# Antibody substitutions against an acidic site on a halobacterial cupin

A surface crowded with carboxylates poses a chemical problem, because these groups are well hydrated and costly to bury. The site considered here, on a cupin type-2 domain-containing protein from Halobacteria, combines loops rich in aspartate and glutamate with a few arginines, some prolines and a nonpolar stretch of helix. The binder is an antibody Fv. All structures and outcomes described here come from model predictions, and none has been measured in an experiment.

Target sequence: MSDTPSADTDADDSPFGHTHFVDDDCLASPPAGKVVRFRERPDDPETDPLRFDMWLAAEGSHGPMRHVHPEQVERLSVQSGTMGITHEGDRRQLTAGATAVVPAGDVHRFWNAGDDVLHVRGSVTPGLRTEQFMRVTYGLARDGAPVTPSGMPLNALRLAVLLDEFDDMLLLAHLPMWLQLLGIRTTAVLGRAVGYDNRYPEYLPVRRE

Starting design: VH: QVQLQESGPGLVKPSETLSLTCTVSGFSVFLGRVHWVRQAPGKGLEWLGVIKFKGGTHYNTPFTSRLTISVDTSKNQFSLKLSSVTAADTAVYYCAREEGPALEHWGQGTLVTVSS VL: EIVLTQSPDFQSVTPKEKVTITCRASQSVRSYLHWYQQKPDQSPKLLIKHASTLMSGIPSRFSGSGSGTDFTLTINSLEAEDAATYYCQQSRSLPWTFGQGTKLEIK

Backbone model:
């Protein structure tokens, strides 16, 4: 029997009402008001999806600025609550039973647009190293690194080292992609020289499977 | 709307380098996911390779030593170069854009004949 | 490398009949199998992606099914305009590969 929270979970039964979720399948970023639970890992990260559930708290939960996943199609199915989404300039609000599909390269953002916890069942295809990226960013946020409201490191050198390591995860929509990557790479050289690590083994699972 | 158009010389001499361009619009060329596919006269489709985000390339095994796929982001162009051509390289060459996971948008194709 | 074998190689068909084309993969491609139509002197056209998803603008007489290693493209009531060569293609692993093609002609 899966231990995945169901679509019939009400607001009082949210994962935010308990201690921090942290196990092999669940991550919490309390400063960002986010919890993710991995449902299915890709057998081949270059082809297969990563599938997950995500919960966004109503209070203090914000989406990032408009961004792009350069290599991944993102699918978001609302299980409960209200999801706001902007996709290529079109703004919508989606409730339970509705699904948004964001092709690779399309500008988007999403957020909790309601007064209750937002529960979204999602996937990114191909999965790539998305789980590892989430484990590092959620782990840094949970362990007290200063972060944005969306849970990304505020320290520009740390952020650049991280984004240079995971340079296929996301880019911001308002800057040319080549300029962002150049800026990230050059800033990451400085970040490594100052001693910021691009490996966070303490957040990554040790897996045999 | 995504559009692709191949161009290049229609005739190439044996042992020379076949050079084609694919001019695109309707998507950011930096995102890549442009594939090259060819079709010899009367034959089936043969996948040659892909250029992905940030210019990463993968080539079909028989072509790894002869094929180069590249991008010029300032010109909205992808390029294919195939060195040391023979008559077996005579084909219609297509560029196509992947909109995961399939080749949804194709150019019209350009015939390249390898002959003396 | 994953080899795709189509059957039949060629078929001459009476209009209004049902046509079935198969594609067999040498190893599992899960659902990463796509179907293309190519008419003479034209570029290939994507009909079906992910084994069974019909592309916008493609007539509903076309359908696809299968997973793993065995896939089928079906044209339920052949129209004269469907005379073409049909290819399957897998995107499970690089290098991507095409089937050898199935040519349909009208009797």
């Amino acid at each position: 029997m899966s231990d995945t929270p169901s679509a019939d979970t009400d607001a009082d039964d949210s994962p935010f009402g308990h201690t921090h979720f942290v196990d092999d399948d669940c991550l919490a970023s309390p400063p960002a008001g986010k919890v993710v639970r991995f449902r299915e890992r890709p057998d081949d990260p270059e082809t297969d999806p990563l599938r997950f559930d995500m919960w966004l708290a109503a209070e203090g939960s914000h989406g990032p600025m408009r961004h792009v996943h350069p290599e991944q199609v993102e699918r978001l199915s609302v299980q409960s609550g209200t999801m706001g989404i902007t996709h290529e300039g079109d703004r919508r609000q989606l409730t339970a039973g509705a699904t948004a599909v964001v092709p690779a390269g399309d500008v988007h953002r999403f957020w909790n647009a309601g007064d209750d916890v937002l529960h979204v069942r999602g996937s990114v295809t191909p999965g790539l190293r998305t789980e590892q990226f989430m484990r590092v960013t959620y782990g840094l946020a949970r362990d007290g690194a200063p972060v944005t409201p969306s849970g990304m490191p505020l320290n520009a050198l740390r952020l650049a080292v991280l984004l240079d390591e995971f340079d296929d995860m996301l880019l911001l929509a308002h800057l040319p992609m080549w300029l962002q990557l150049l800026g990230i790479r050059t800033t990451a050289v400085l970040g490594r020289a100052v001693g910021y690590d691009n490996r966070y083994p303490e957040y990554l699972p040790v897996r045999r499977e | 709307q995504v559009q692709l158009q191949e161009s290049g010389p229609g005739l190439v001499k044996p042992s020379e380098t076949l050079s084609l361009t694919c001019t695109v619009s309707g998507f950011s060329v930096f995102l890549g996911r442009v594939h090259w596919v060819r079709q010899a006269p009367g034959k089936g489709l043969e996948w040659l390779g892909v250029i992905k985000f940030k210019g990463g390339t993968h080539y079909n095994t028989p072509f790894t030593s002869r094929l180069t796929i590249s991008v010029d982001t300032s010109k909205n162009q992808f390029s294919l170069k195939l060195s040391s051509v023979t008559a077996a390289d005579t084909a219609v060459y297509y560029c196509a854009r992947e909109e995961g996971p399939a080749l949804e948008h194709w150019g019209q194709g350009t015939l390249v004949t390898v002959s003396s | 490398e994953i080899v795709l074998t189509q059957s039949p190689d060629f078929q001459s068909v009476t209009p209004k009949e049902k046509v079935t084309i198969t594609c067999r993969a040498s190893q599992s491609v899960r659902s990463y199998l796509h179907w293309y139509q190519q008419k003479p002197d034209q570029s290939p056209k994507l009909l079906i992606k992910h084994a069974s998803t019909l592309m916008s603008g493609i007539p509903s007489r076309f359908s696809g099914s299968g997973s793993g290693t065995d896939f089928t493209l079906t044209i339920n009531s052949l129209e004269a305009e469907d005379a073409a060569t049909y290819y399957c293609q897998q995107s499970r692993s690089l290098p991507w590969t095409f089937g050898q093609g199935t040519k349909l002609e009208i009797k």

Binder residues carry the prefix VH or VL and are numbered sequentially along each chain, not by an antibody scheme. Residues without a prefix belong to the target.

In the starting model, VH Phe30 and VH Leu31 lie against the region around target Met177. VH Phe53 packs between Pro70, Glu71, Asp168, Leu171 and Leu181, while VH Lys54 pairs with Asp167. VL Arg30, VL Tyr32 and VL Arg92 meet the target loop that carries Asp43, Thr47 and Asp48. Each candidate makes one substitution in the running best, initially the starting design, and is compared with it.

## VH L31M

Replacing VH Leu31 with methionine in CDR-H1 is predicted to be deleterious. The leucine rests against target Pro70, Gly105 and Met177, where loops and helix meet. The methionine candidate has no reliable pose, so its contacts cannot be compared. A branched side chain may fill this junction better than a flexible, linear one. The starting design remains the running best.

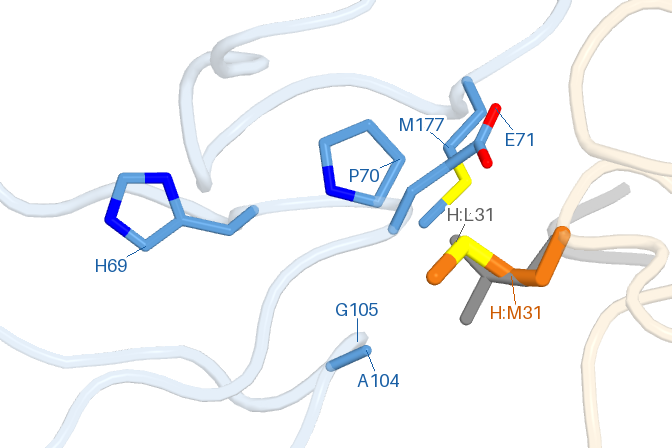
VH L31M is shown with the old side chain in gray, the new one in orange, and target His69, Pro70, Glu71, Ala104, Gly105 and Met177 in blue. These views use one predicted model apiece and draw its polar contacts as dashes; the text follows the consensus of the predictions, so the two can differ.

## VH S28Y

With tyrosine in place of VH Ser28, the candidate scores below the running best. This CDR-H1 serine makes no consistent contact with the target, and the model cannot place the tyrosine variant with confidence. The contacts therefore leave the result unexplained, and serine stays.

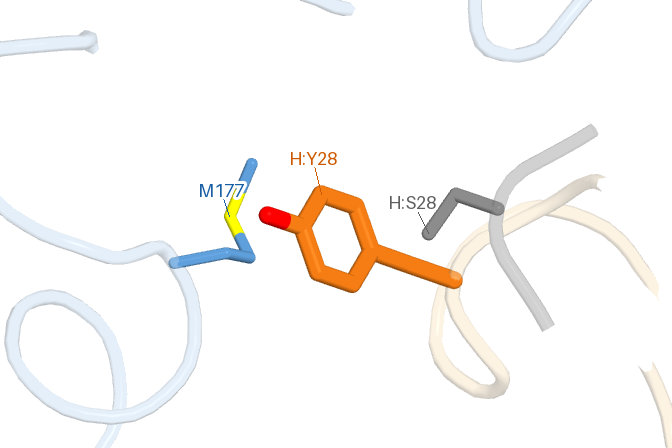
VH S28Y is shown near target Met177.

## VH F30V

Predicted affinity decreases when VH Phe30 becomes valine. The CDR-H1 phenyl ring lies against target Met177, Trp178 and Leu181, a hydrophobic patch. The geometry of the valine candidate is uncertain, but so short a side chain probably cannot cover the same surface. Phenylalanine is retained.

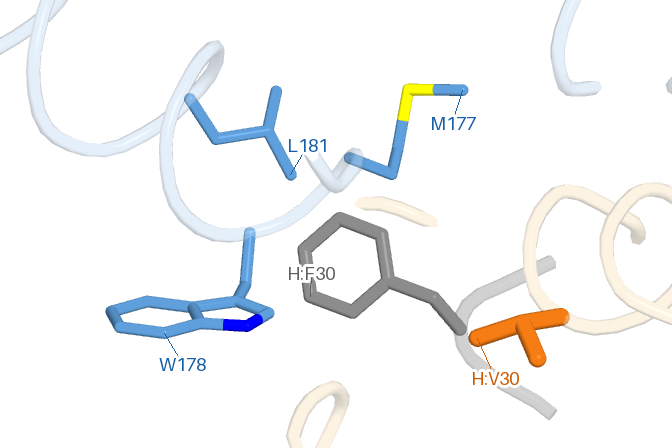
VH F30V is shown with target Met177, Trp178 and Leu181.

## VL S91I

The candidate carrying isoleucine at VL Ser91, in CDR-L3, ranks worse. The serine only grazes target Thr47, and no dependable pose emerges for isoleucine. The larger side chain might crowd the antibody's own loops, although the contacts do not establish a cause. The substitution is dropped.

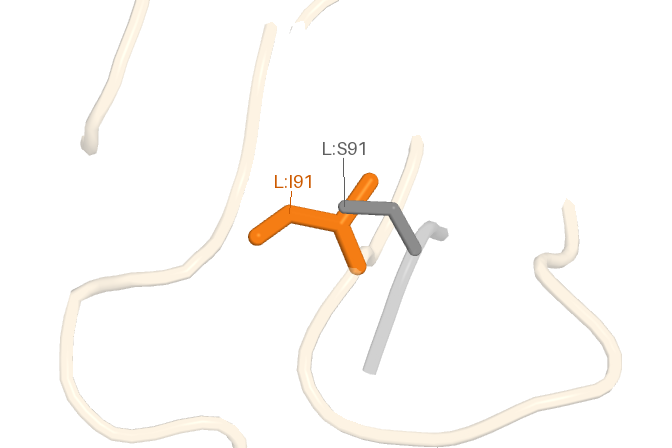
VL S91I is shown with no target residue close enough to be drawn.

## VH G56R

Arginine in place of VH Gly56, in CDR-H2, is predicted to be beneficial. The glycine has no lasting contact with the target, whereas the arginine forms a salt bridge with Glu71. The likely advantage is that a long, positive side chain reaches a carboxylate from a previously idle position. This candidate becomes the running best.

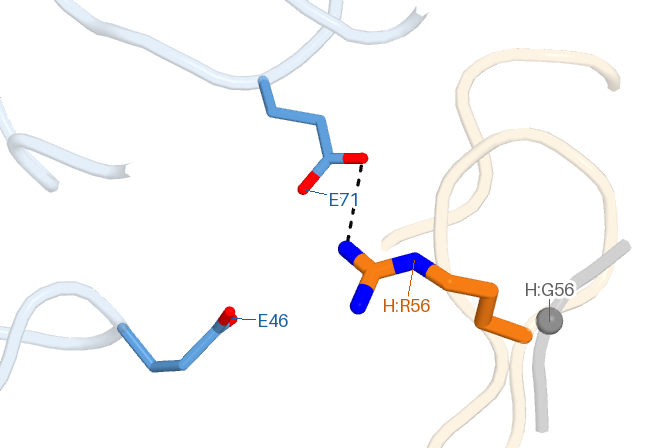
VH G56R is shown with target Glu46 and Glu71.

## VL R92Y

Changing VL Arg92 to tyrosine gives a candidate predicted to bind far more weakly. This CDR-L3 arginine forms a salt bridge with target Asp48, and its backbone hydrogen-bonds to Thr47. The tyrosine variant cannot be positioned reliably. A neutral phenol cannot replace the ion pair, which plausibly holds this part of VL against the acidic loop. Arginine stays.

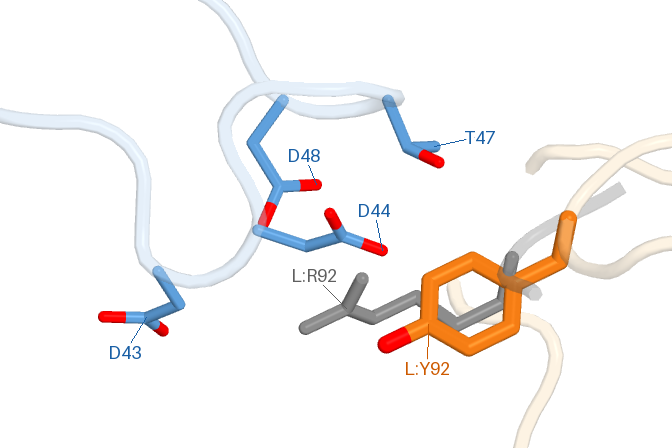
VL R92Y is shown with target Asp43, Asp44, Thr47 and Asp48.

## VH G100E

Predicted affinity increases when VH Gly100, in CDR-H3, becomes glutamate. Where glycine makes no regular contact, glutamate packs against target Val73 and Thr125 and forms a salt bridge with Arg75. An added acid may seem a poor match for an acidic target, but this position faces strands that present a positive charge. Local complementarity appears to matter more here than net charge. VH G100E joins VH G56R in the running best.

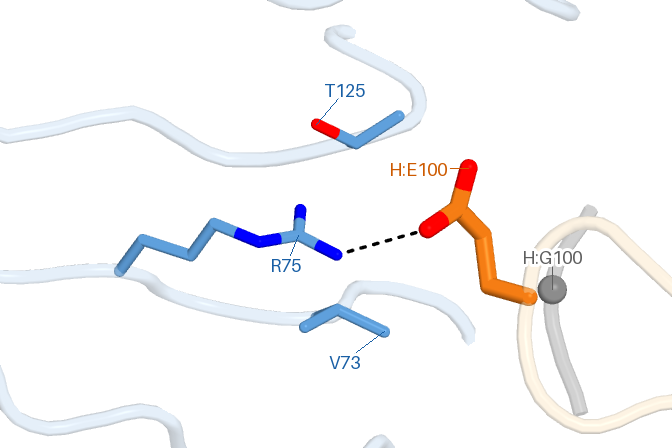
VH G100E is shown with target Val73, Arg75 and Thr125.

## VH F30R

With arginine at VH Phe30, the candidate scores below the running best. Arginine preserves the ring's contacts with target Met177 and Trp178 but loses the one with Leu181. Its methylene groups can lie along a nonpolar surface, yet its charged tip gains no salt bridge and is probably costly to hold there. Phenylalanine is kept.

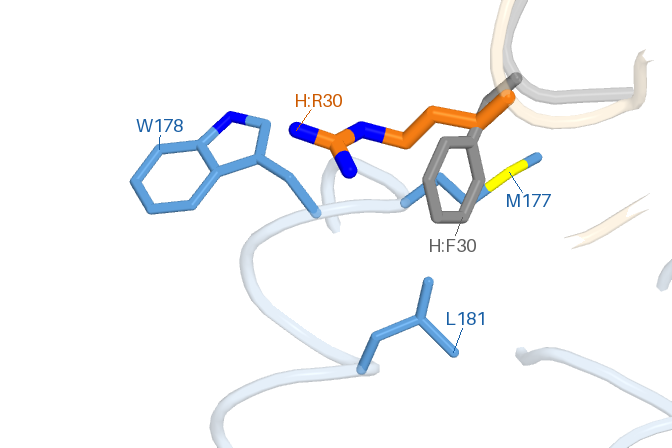
VH F30R is shown with target Met177, Trp178 and Leu181.

## VH V34Y

The candidate with tyrosine replacing VH Val34, in CDR-H1, ranks better. Neither side chain has a steady contact with the target, and the differences appear elsewhere. VH Phe27 now packs against Ala104 and Gly105, and VH Gly32 forms a backbone-to-backbone hydrogen bond with Pro70. Meanwhile, VH Arg33 loses its hydrogen bond to the Pro70 backbone, and VL Tyr32 loses its bond to the Thr47 backbone.

The effect seems to be indirect, with the larger side chain changing how CDR-H1 sits against the target. No single contact can be given the credit. VH V34Y is carried forward.

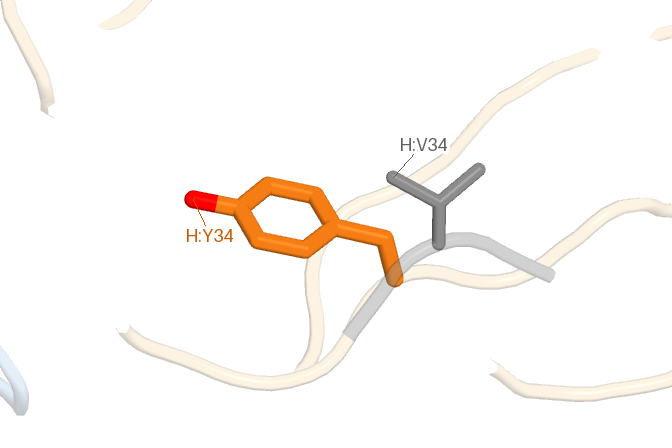
VH V34Y is shown with no target residue near enough to appear.

## VH P101L

Substituting leucine for VH Pro101, in CDR-H3, is predicted to be neutral. Proline only brushes target Thr47, while leucine packs against Thr47 and Thr125. Nearby, VH Glu99 gains contact with Pro103 and a hydrogen bond to the Ala104 backbone. The added contacts bring no clear advantage, perhaps because they only offset the loss of proline's rigidity. The running best keeps proline.

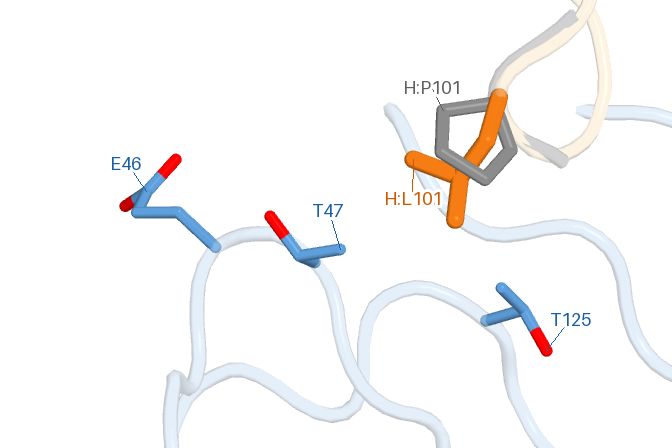
VH P101L is shown with target Glu46, Thr47 and Thr125.

## VH K52H

Histidine in place of VH Lys52 is predicted to be strongly deleterious. The CDR-H2 lysine forms a salt bridge with target Glu46, whereas histidine makes only glancing contact with Glu46 and Glu71. The neighbouring VH Phe53 also loses its backbone hydrogen bond to Glu71. Histidine is shorter and mostly uncharged at neutral pH, so it probably lacks both the reach and the charge needed here. Lysine is retained.

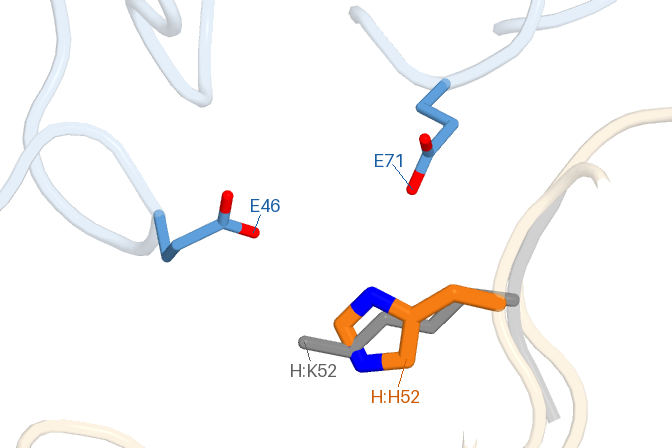
VH K52H is shown with target Glu46 and Glu71.

## VH R33A

Truncating VH Arg33 to alanine yields a candidate that ranks far worse. In the running best, this CDR-H1 arginine forms salt bridges with target Glu46 and Glu71, hydrogen-bonds to the Glu46 backbone and lies against Glu71. Alanine maintains none of these contacts, and the backbone hydrogen bond from VH Phe53 to Glu71 again disappears. The arginine appears to tie separate acidic loops to the antibody while compensating their charge. It stays in place.

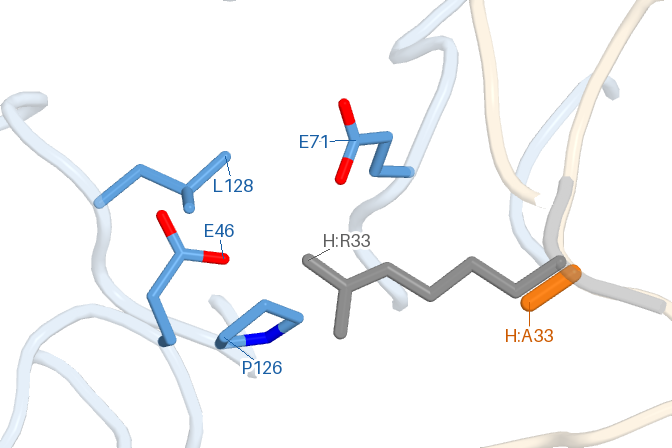
VH R33A is shown with target Glu46, Glu71, Pro126 and Leu128.

## VH P101I

With isoleucine at VH Pro101, the candidate is predicted to bind more tightly. Proline's marginal contact with target Thr47 gives way to packing against Thr47, Thr125 and Pro126, and VH Glu99 gains a hydrogen bond to the Ala104 backbone.

The neutral leucine candidate also has that hydrogen bond and the threonine contacts, so these alone are unlikely to explain the gain. Isoleucine differs in reaching Pro126 and in branching at the beta carbon, which may fit the surface better and restrain the loop. VH P101I enters the running best.

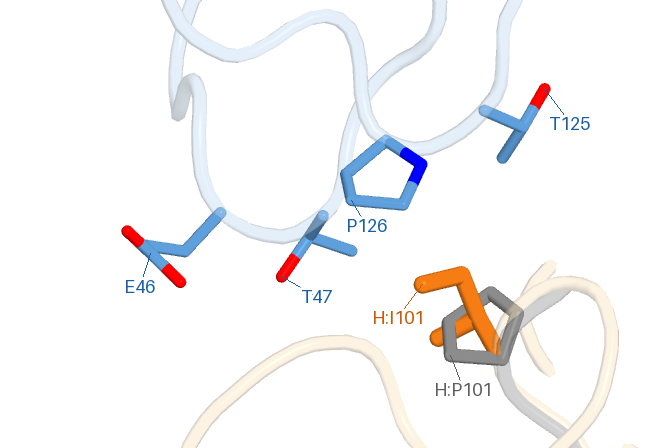
VH P101I is shown with target Glu46, Thr47, Thr125 and Pro126.

## VH F30M

Methionine at VH Phe30 scores about level with the running best. In this background the ring contacts target Met177 and Leu181, while methionine contacts only Met177. Losing Leu181 is thus tolerable here, which suggests that arginine's penalty owes more to its charge. Together with the valine result, this points to a preference for a sizeable nonpolar side chain, although the backgrounds differ. Phenylalanine remains.

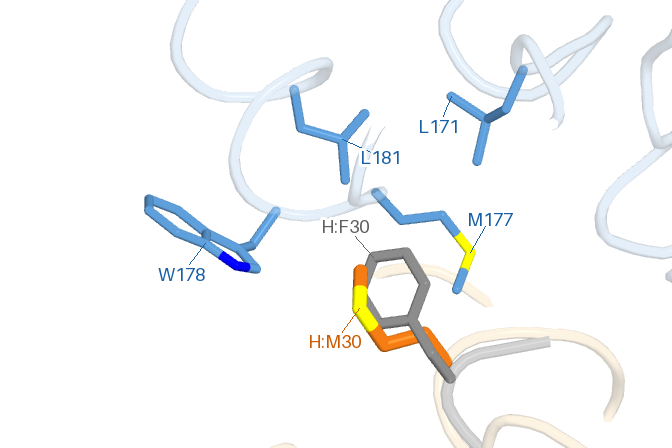
VH F30M is shown with target Leu171, Met177, Trp178 and Leu181.

## The resulting design

The best design overall carries VH V34Y, VH G56R, VH G100E and VH P101I, with VL unchanged. It ranks far better than the start, and its interface is predicted with confidence.

Final sequences: VH: QVQLQESGPGLVKPSETLSLTCTVSGFSVFLGRYHWVRQAPGKGLEWLGVIKFKGRTHYNTPFTSRLTISVDTSKNQFSLKLSSVTAADTAVYYCAREEEIALEHWGQGTLVTVSS VL: EIVLTQSPDFQSVTPKEKVTITCRASQSVRSYLHWYQQKPDQSPKLLIKHASTLMSGIPSRFSGSGSGTDFTLTINSLEAEDAATYYCQQSRSLPWTFGQGTKLEIK

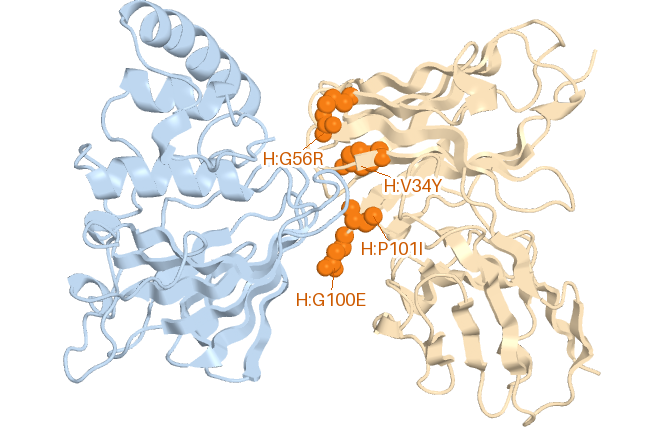
The whole final complex is shown with the target in pale blue, the binder in pale orange and the side chains that differ from the start as orange spheres.

## What this target wants from a binder

The predictions favor long, positive side chains facing the acidic loops: VH Arg33, VH Lys52 and VH Arg56 around Glu46 and Glu71, and VL Arg92 near Asp48. The VL Arg92 salt bridge is seen earlier in the series but is not among the final model's contacts. Opposite Arg75, the preferred charge reverses, and VH Glu100 supplies it.

For packing, the predictions favor phenylalanine or methionine at VH position 30, leucine over methionine at VH position 31, and isoleucine over leucine or proline at VH position 101. Tyrosine is preferred to valine at VH position 34, apparently for its influence on the loop.

Above all, the predictions argue against removing the positive side chains at VH positions 33 and 52 or VL position 92. They also disfavor valine or arginine against the Met177 patch, and the bulkier replacements tried at VH Ser28 and VL Ser91.